The target is an HPt domain-containing protein from Flavobacteriales, and the sequence used here may be just one domain of it.

Target sequence: MNVQVSFAQYDALFGDDPGTYLEFLTKLEASLWSAKRRLGDALLLGEGQVVSDVRHALKPTLQMLGASPLVDLLFSPVHPGAEADVKSQFDQAMDLVLAAVEAKKINVE

The binder is a helical miniprotein of 83 residues, which starts as: DSKEEKEKLIKEIEKIQKIFKKLLKKFSGDSEDADKIYKEFEKVFDKAIKDNKDNPEELEKILFELLELLVKLIQVIIEEKNQ

Co-folded model of the target and the binder:
Amino acid sequence: MNVQVSFAQYDALFGDDPGTYLEFLTKLEASLWSAKRRLGDALLLGEGQVVSDVRHALKPTLQMLGASPLVDLLFSPVHPGAEADVKSQFDQAMDLVLAAVEAKKINVE
Amino acid sequence: DSKEEKEKLIKEIEKIQKIFKKLLKKFSGDSEDADKIYKEFEKVFDKAIKDNKDNPEELEKILFELLELLVKLIQVIIEEKNQ
């Protein structure tokens, strides 16, 4: 999956306050790690309500980052027996997003 | 140490509140959506400070819930600027 990430909208809000921006990105990074773990566990355990909860929690963040393909993947149906494959695809895409957040934190200072 | 973990989580929650308040000050429009998010944020924040300050597991859940509300506020601000 090819995931494009943009911080343009966050730059517009936080660009004049790099200390606050870095704090926000640090919290966002922690939230994305938590969501990645929760979704993966829920997929493997068959916990449909948890999957739904994580989908809705992640959607605004991914939309703000311009990661539409990942939003589409997030809400795609999970066929029986495909849970590990869906988890693997999601983990790879989330790792790309997390790497982009980490790189952005370095650039914000 | 549970005491250090609680204090760290409370400080992180307070940092999110500071970010939230800074964004509200920059946001000069009237918005029913932003007002609803602010009221929910206050309810969730009060749970952390008043009801759960001694429960690190619950404080961590509240921390992420507050961050979700912050991201929703940001989305509302951006959408209103775009008309």

The site is almost entirely helical. The target's Leu13, Phe14, Phe24, Pro60 and Met64 offer nonpolar surface, while its Asp17, Glu23, Lys27 and Arg38 supply charge. The binder meets it with helices 1 and 3. All structures and binding effects described here are computed, not measured. Each mutant is built from, and compared with, the best design so far, called the incumbent.

Does the K61S mutant bind the target more tightly than the starting design does?

No, it is predicted to bind about as tightly. At this stage neither lysine nor serine makes a lasting contact from this position in helix 3, and the substitution is not kept.

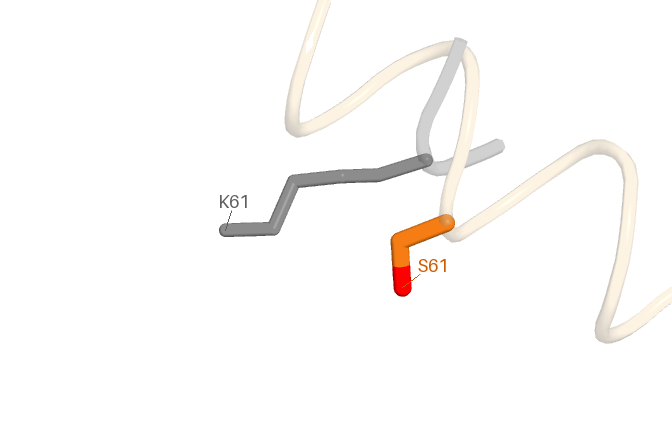
K61S, with the old side chain gray and the new one orange; target residues, blue in other close-ups, are too distant to be drawn. Each close-up shows one of several predicted models, with close polar atoms joined by dashes; the text counts only contacts that most of the models share.

Does K15E/K61S sacrifice binding strength?

No, predicted strength is preserved. In helix 1, the binder's Lys15 forms a salt bridge with target Glu23 but lies near the like charge of target Lys27. Glutamate pairs with that lysine instead, while Ser61 again has no steady partner. Trading one salt bridge for another seems to be an even exchange, and the incumbent stays.

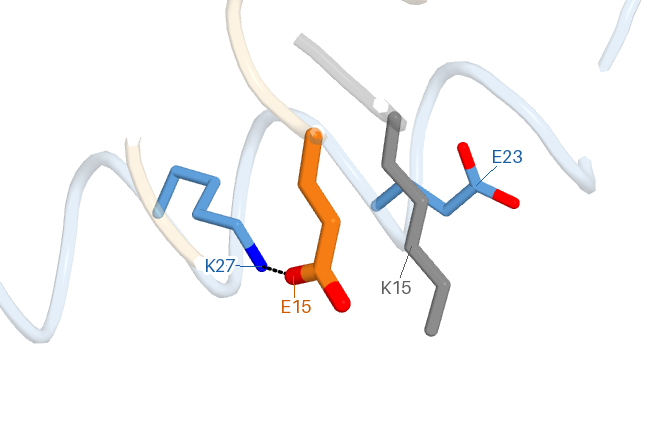
K15E beside target Glu23 and Lys27.

Does the F64M substitution tend to improve or spoil binding?

It is predicted to spoil it. Phe64, in the binder's helix 3, rests against target Ala30, Ser31 and Ser34, whereas methionine only grazes Ser31, Ala35 and Arg38. Farther away, a hydrogen bond from binder Lys26 to the target backbone also disappears.

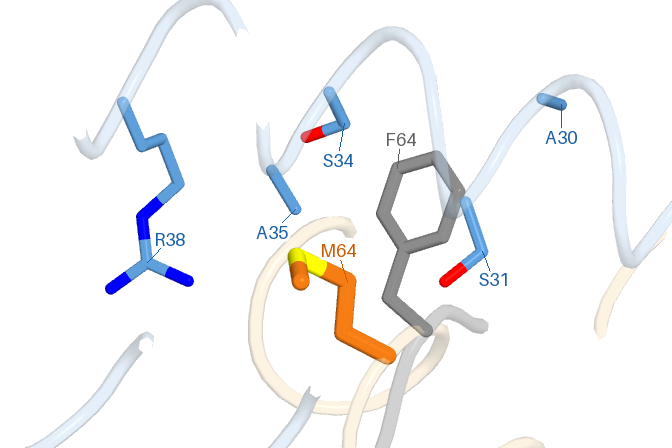
F64M with target Ala30, Ser31, Ser34, Ala35 and Arg38.

Does the F64E mutant represent an improvement in binding?

No, computed binding is neither better nor worse, so phenylalanine stays. Glutamate merely brushes target Ser34 and Arg38, while binder Ile74 gains a contact with target Met64. Since this mutant also gives up the ring, lost aromatic packing alone cannot explain the result with methionine.

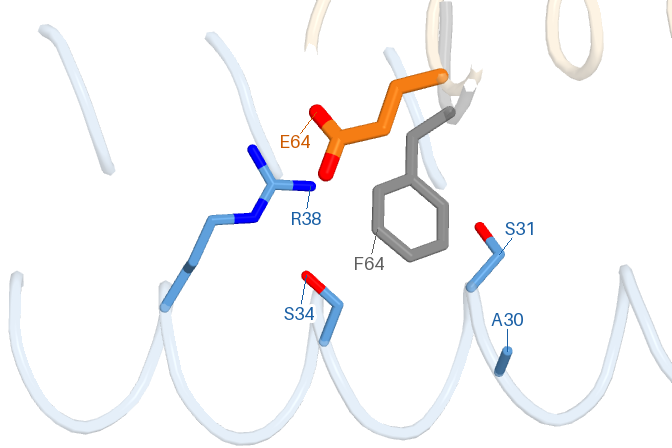
F64E with target Ala30, Ser31, Ser34 and Arg38.

Does the K26L mutant bind more tightly than the incumbent does?

No, it is expected to bind less tightly. Lys26, in the binder's helix 1, forms a salt bridge with target Asp16 and a hydrogen bond to the backbone of target Leu13. A leucine side chain can make neither and finds no packing in exchange, which probably explains the loss.

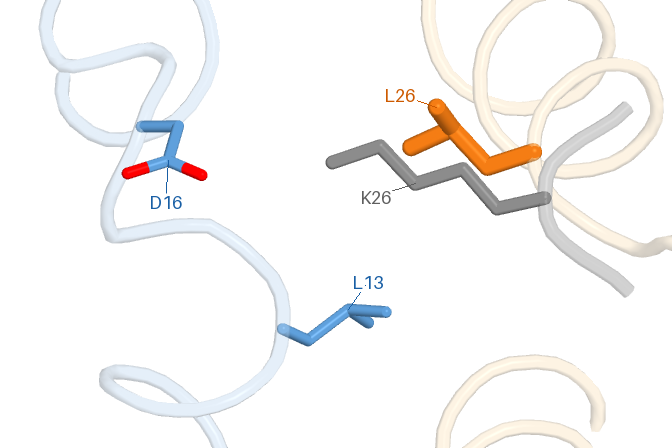
K26L near target Leu13 and Asp16.

Does L70Q sacrifice binding strength?

Yes, a great deal of predicted strength is sacrificed. Both leucine and glutamine reach from helix 3 to target Phe24, so the partner is unchanged. The likely cost is chemical: an amide pressed against a nonpolar ring gives up hydrogen bonds to water with little in return.

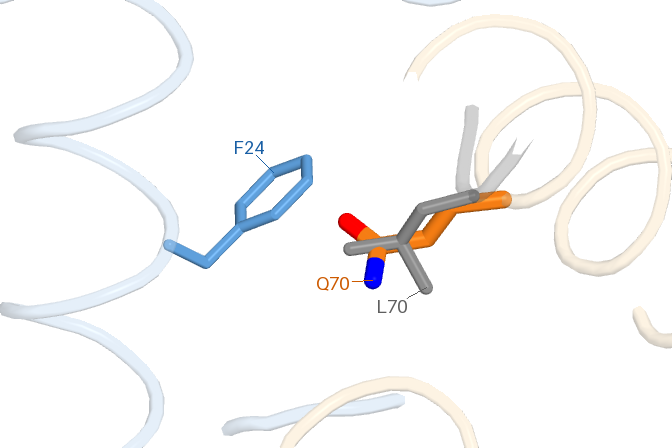
L70Q beside target Phe24.

Could you tell me whether L67F/Q75M tends to improve or spoil binding?

It is predicted to improve it, and this mutant becomes the incumbent. Both positions lie in helix 3. Binder Leu67 touches target Lys27 and Ser31; the larger phenylalanine keeps both and adds Phe24 and Leu28. At position 75, methionine gives up glutamine's hydrogen bond to target Gln63, keeps the contact with target Met64 and adds Pro60. Broader nonpolar packing is a plausible cause, though neither substitution can be credited alone.

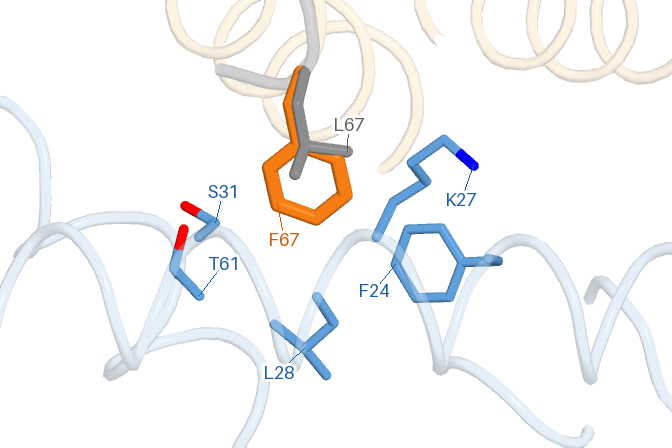
L67F among target Phe24, Lys27, Leu28, Ser31 and Thr61.

Does the F27H/E68K mutant represent an improvement in binding?

No, it is a large predicted regression. Position 27 in helix 1 still touches target Leu13, and position 68 in helix 3 still touches target Ala57, so these contacts do not explain it. A more polar ring, a reversed charge or both could be responsible.

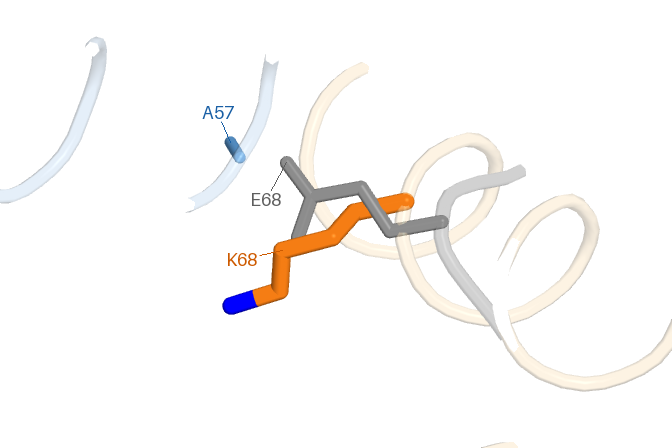
E68K beside target Ala57.

Does the I19Y mutant bind more tightly than the incumbent does?

Yes, it is modelled as binding more tightly, and the substitution is carried forward. Ile19, in the binder's helix 1, lies against target Phe14, Thr20, Glu23 and Phe24. Tyrosine exchanges Phe14 for Lys27 and adds hydrogen bonds to the target backbone at Thr20 and Phe24. A ring that packs while its hydroxyl anchors it may suit this partly polar surface. Salt bridges shift too: binder Lys22 and Lys26 pair with target Glu23 and Asp17 respectively, while binder Glu12 lets go of target Lys27.

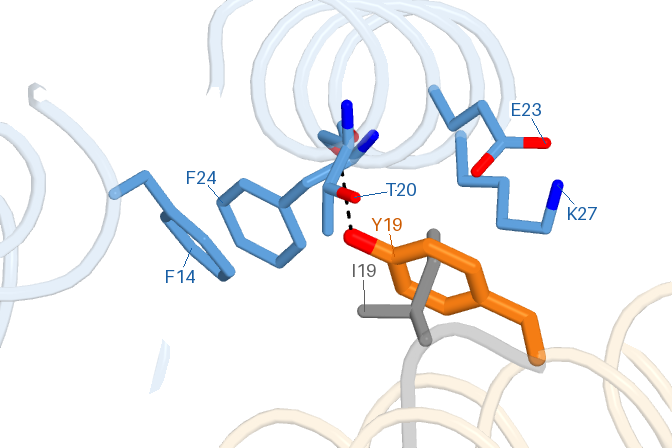
I19Y with target Phe14, Thr20, Glu23, Phe24 and Lys27.

Does F64M, made on this incumbent, sacrifice binding strength?

No, predicted strength improves, and this mutant takes over. By now binder Phe64 sits against different target residues: Ala35, Val54, Ala57 and Leu58. Methionine settles onto Ser34, Ala35 and Arg38, and binder Glu60 gains contacts with the same serine and arginine. The intervening substitutions may have shifted helix 3 enough for a flexible side chain to fit where it earlier made only glancing contact.

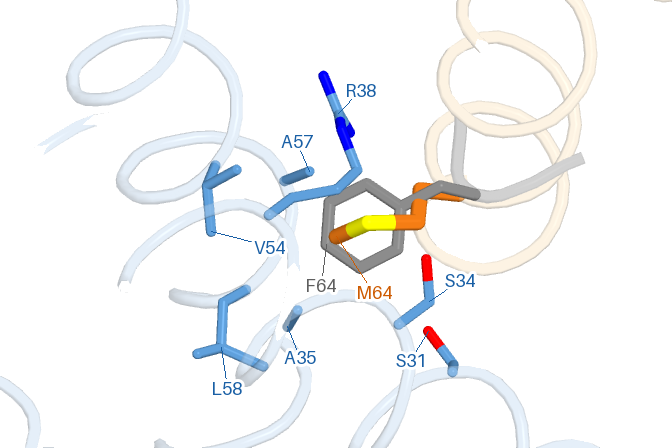
F64M with target residues including Ser34, Ala35, Arg38, Val54, Ala57 and Leu58.

Does F27H on its own tend to improve or spoil binding?

It is predicted to spoil it severely. Binder Phe27 lies against target Leu13 and Phe14, a nonpolar patch that probably suits the more polar histidine poorly. The mutant cannot be placed reliably on the target, so its contacts are unknown.

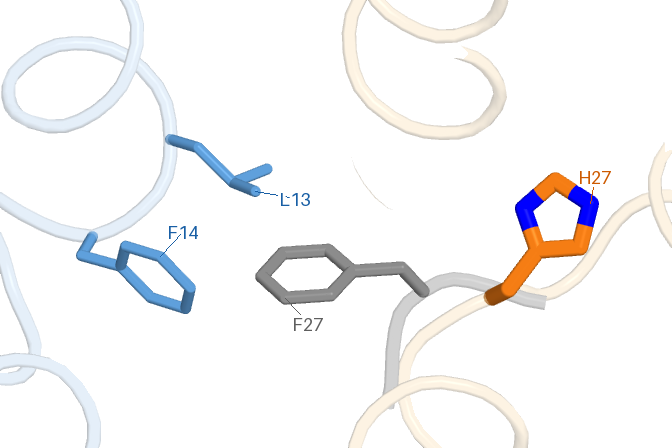
F27H, laid onto the earlier design's pose, with target Leu13 and Phe14.

Does the F20M mutant represent an improvement in binding?

No, it is a computed regression. Neither side chain holds a contact with the target from this position in helix 1, so direct contacts offer no explanation. The phenylalanine may instead support the binder's own fold.

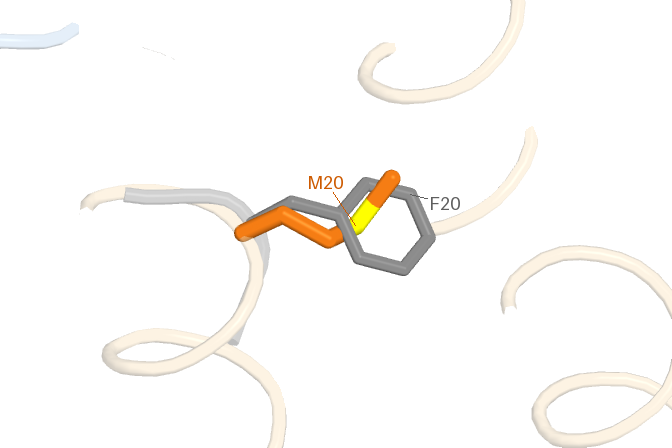
F20M, with no target residue near enough to be drawn.

Does the K26S mutant bind more tightly than the incumbent does?

No, less tightly, according to the prediction. Binder Lys26 now pairs with target Asp17, and the short, neutral serine finds no partner. As with leucine, losing a positive charge beside the target's acidic residues is the likely cause.

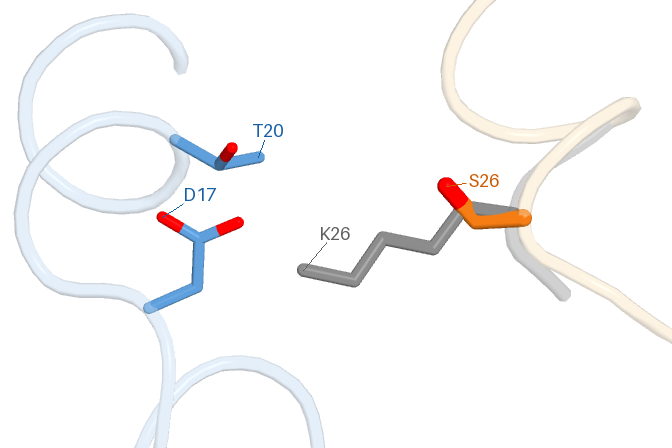
K26S near target Asp17 and Thr20.

Does E68K alone sacrifice binding strength?

Yes, predicted strength falls sharply. Binder Glu68 rests on target Ala57 and Pro60, and with lysine no dependable binding arrangement emerges. The glutamate has no salt bridge to the target to lose, so its contacts leave the size of the effect unexplained.

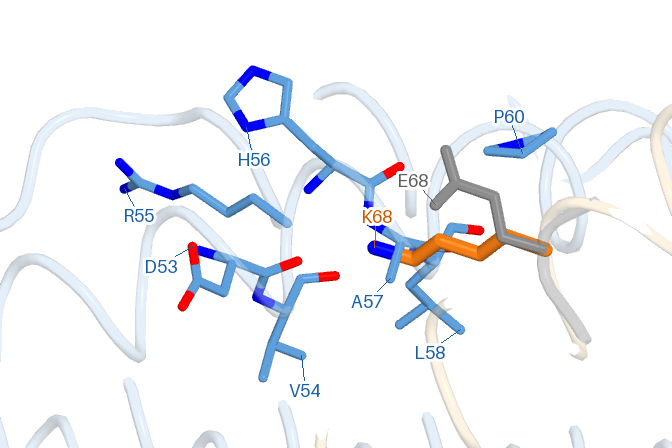
E68K, laid onto the earlier design's pose, with target residues including His56, Ala57 and Pro60.

Could you tell me whether E68L tends to improve or spoil binding?

It is expected to spoil it badly, and again the mutant's placement is uncertain. Leucine might seem a natural match for target Ala57 and Pro60. That both a neutral and a positive replacement fare so poorly suggests that glutamate's own charge or shape matters.

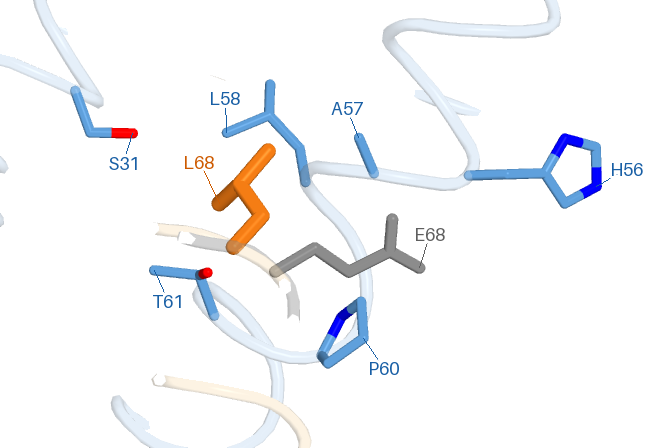
E68L with target residues including His56, Ala57, Pro60 and Thr61.

Does the F27L mutant represent an improvement in binding?

No, it is a large predicted regression, with no trustworthy model of the complex. Leucine keeps the nonpolar character of binder Phe27, just as histidine keeps a ring, yet neither suffices. Covering target Leu13 and Phe14 appears to take a side chain that is both large and nonpolar.

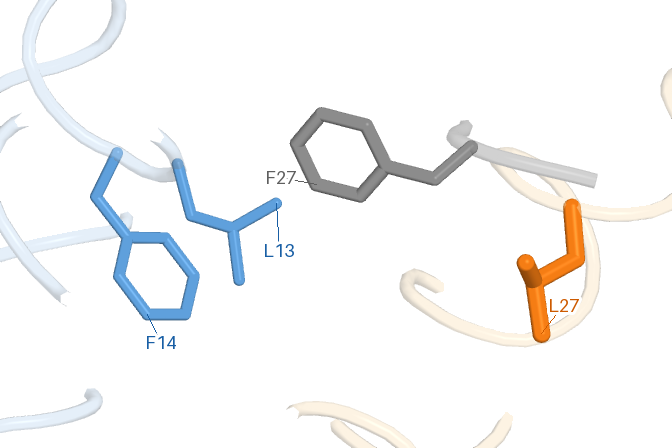
F27L beside target Leu13 and Phe14.

Which design comes out best?

It is the one carrying I19Y/F64M/L67F/Q75M, which is predicted to bind far better than the starting design and has a confidently modelled interface.

Its sequence is: DSKEEKEKLIKEIEKIQKYFKKLLKKFSGDSEDADKIYKEFEKVFDKAIKDNKDNPEELEKILMELFELLVKLIMVIIEEKNQ

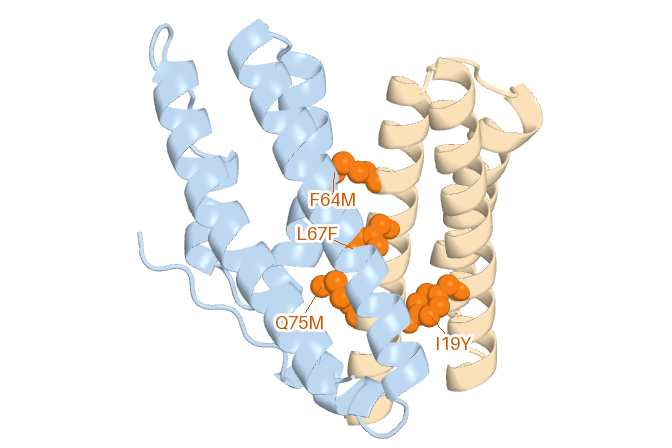
The final complex, with the target pale blue, the binder pale orange and the side chains changed by I19Y/F64M/L67F/Q75M as orange spheres.

What does this target want from a binder?

The predictions favor a nonpolar center, with binder Phe67, Leu70 and Ile74 around target Phe24, and binder Phe27 over target Leu13 and Phe14. Binder Met75 extends this packing to target Met64, though it is tested only together with Phe67. Along helix 1, they favor a tyrosine at 19 that both packs and hydrogen-bonds, and a lysine at 26 facing the target's aspartates. In helix 3, they favor glutamate at 68, and methionine at 64 only in the design that already carries I19Y/L67F/Q75M.

They argue against putting polar glutamine at binder position 70, shrinking Phe27, or removing the charge of Lys26 or Glu68. They also favor keeping the binder's Phe20, even though it has no lasting contact with the target.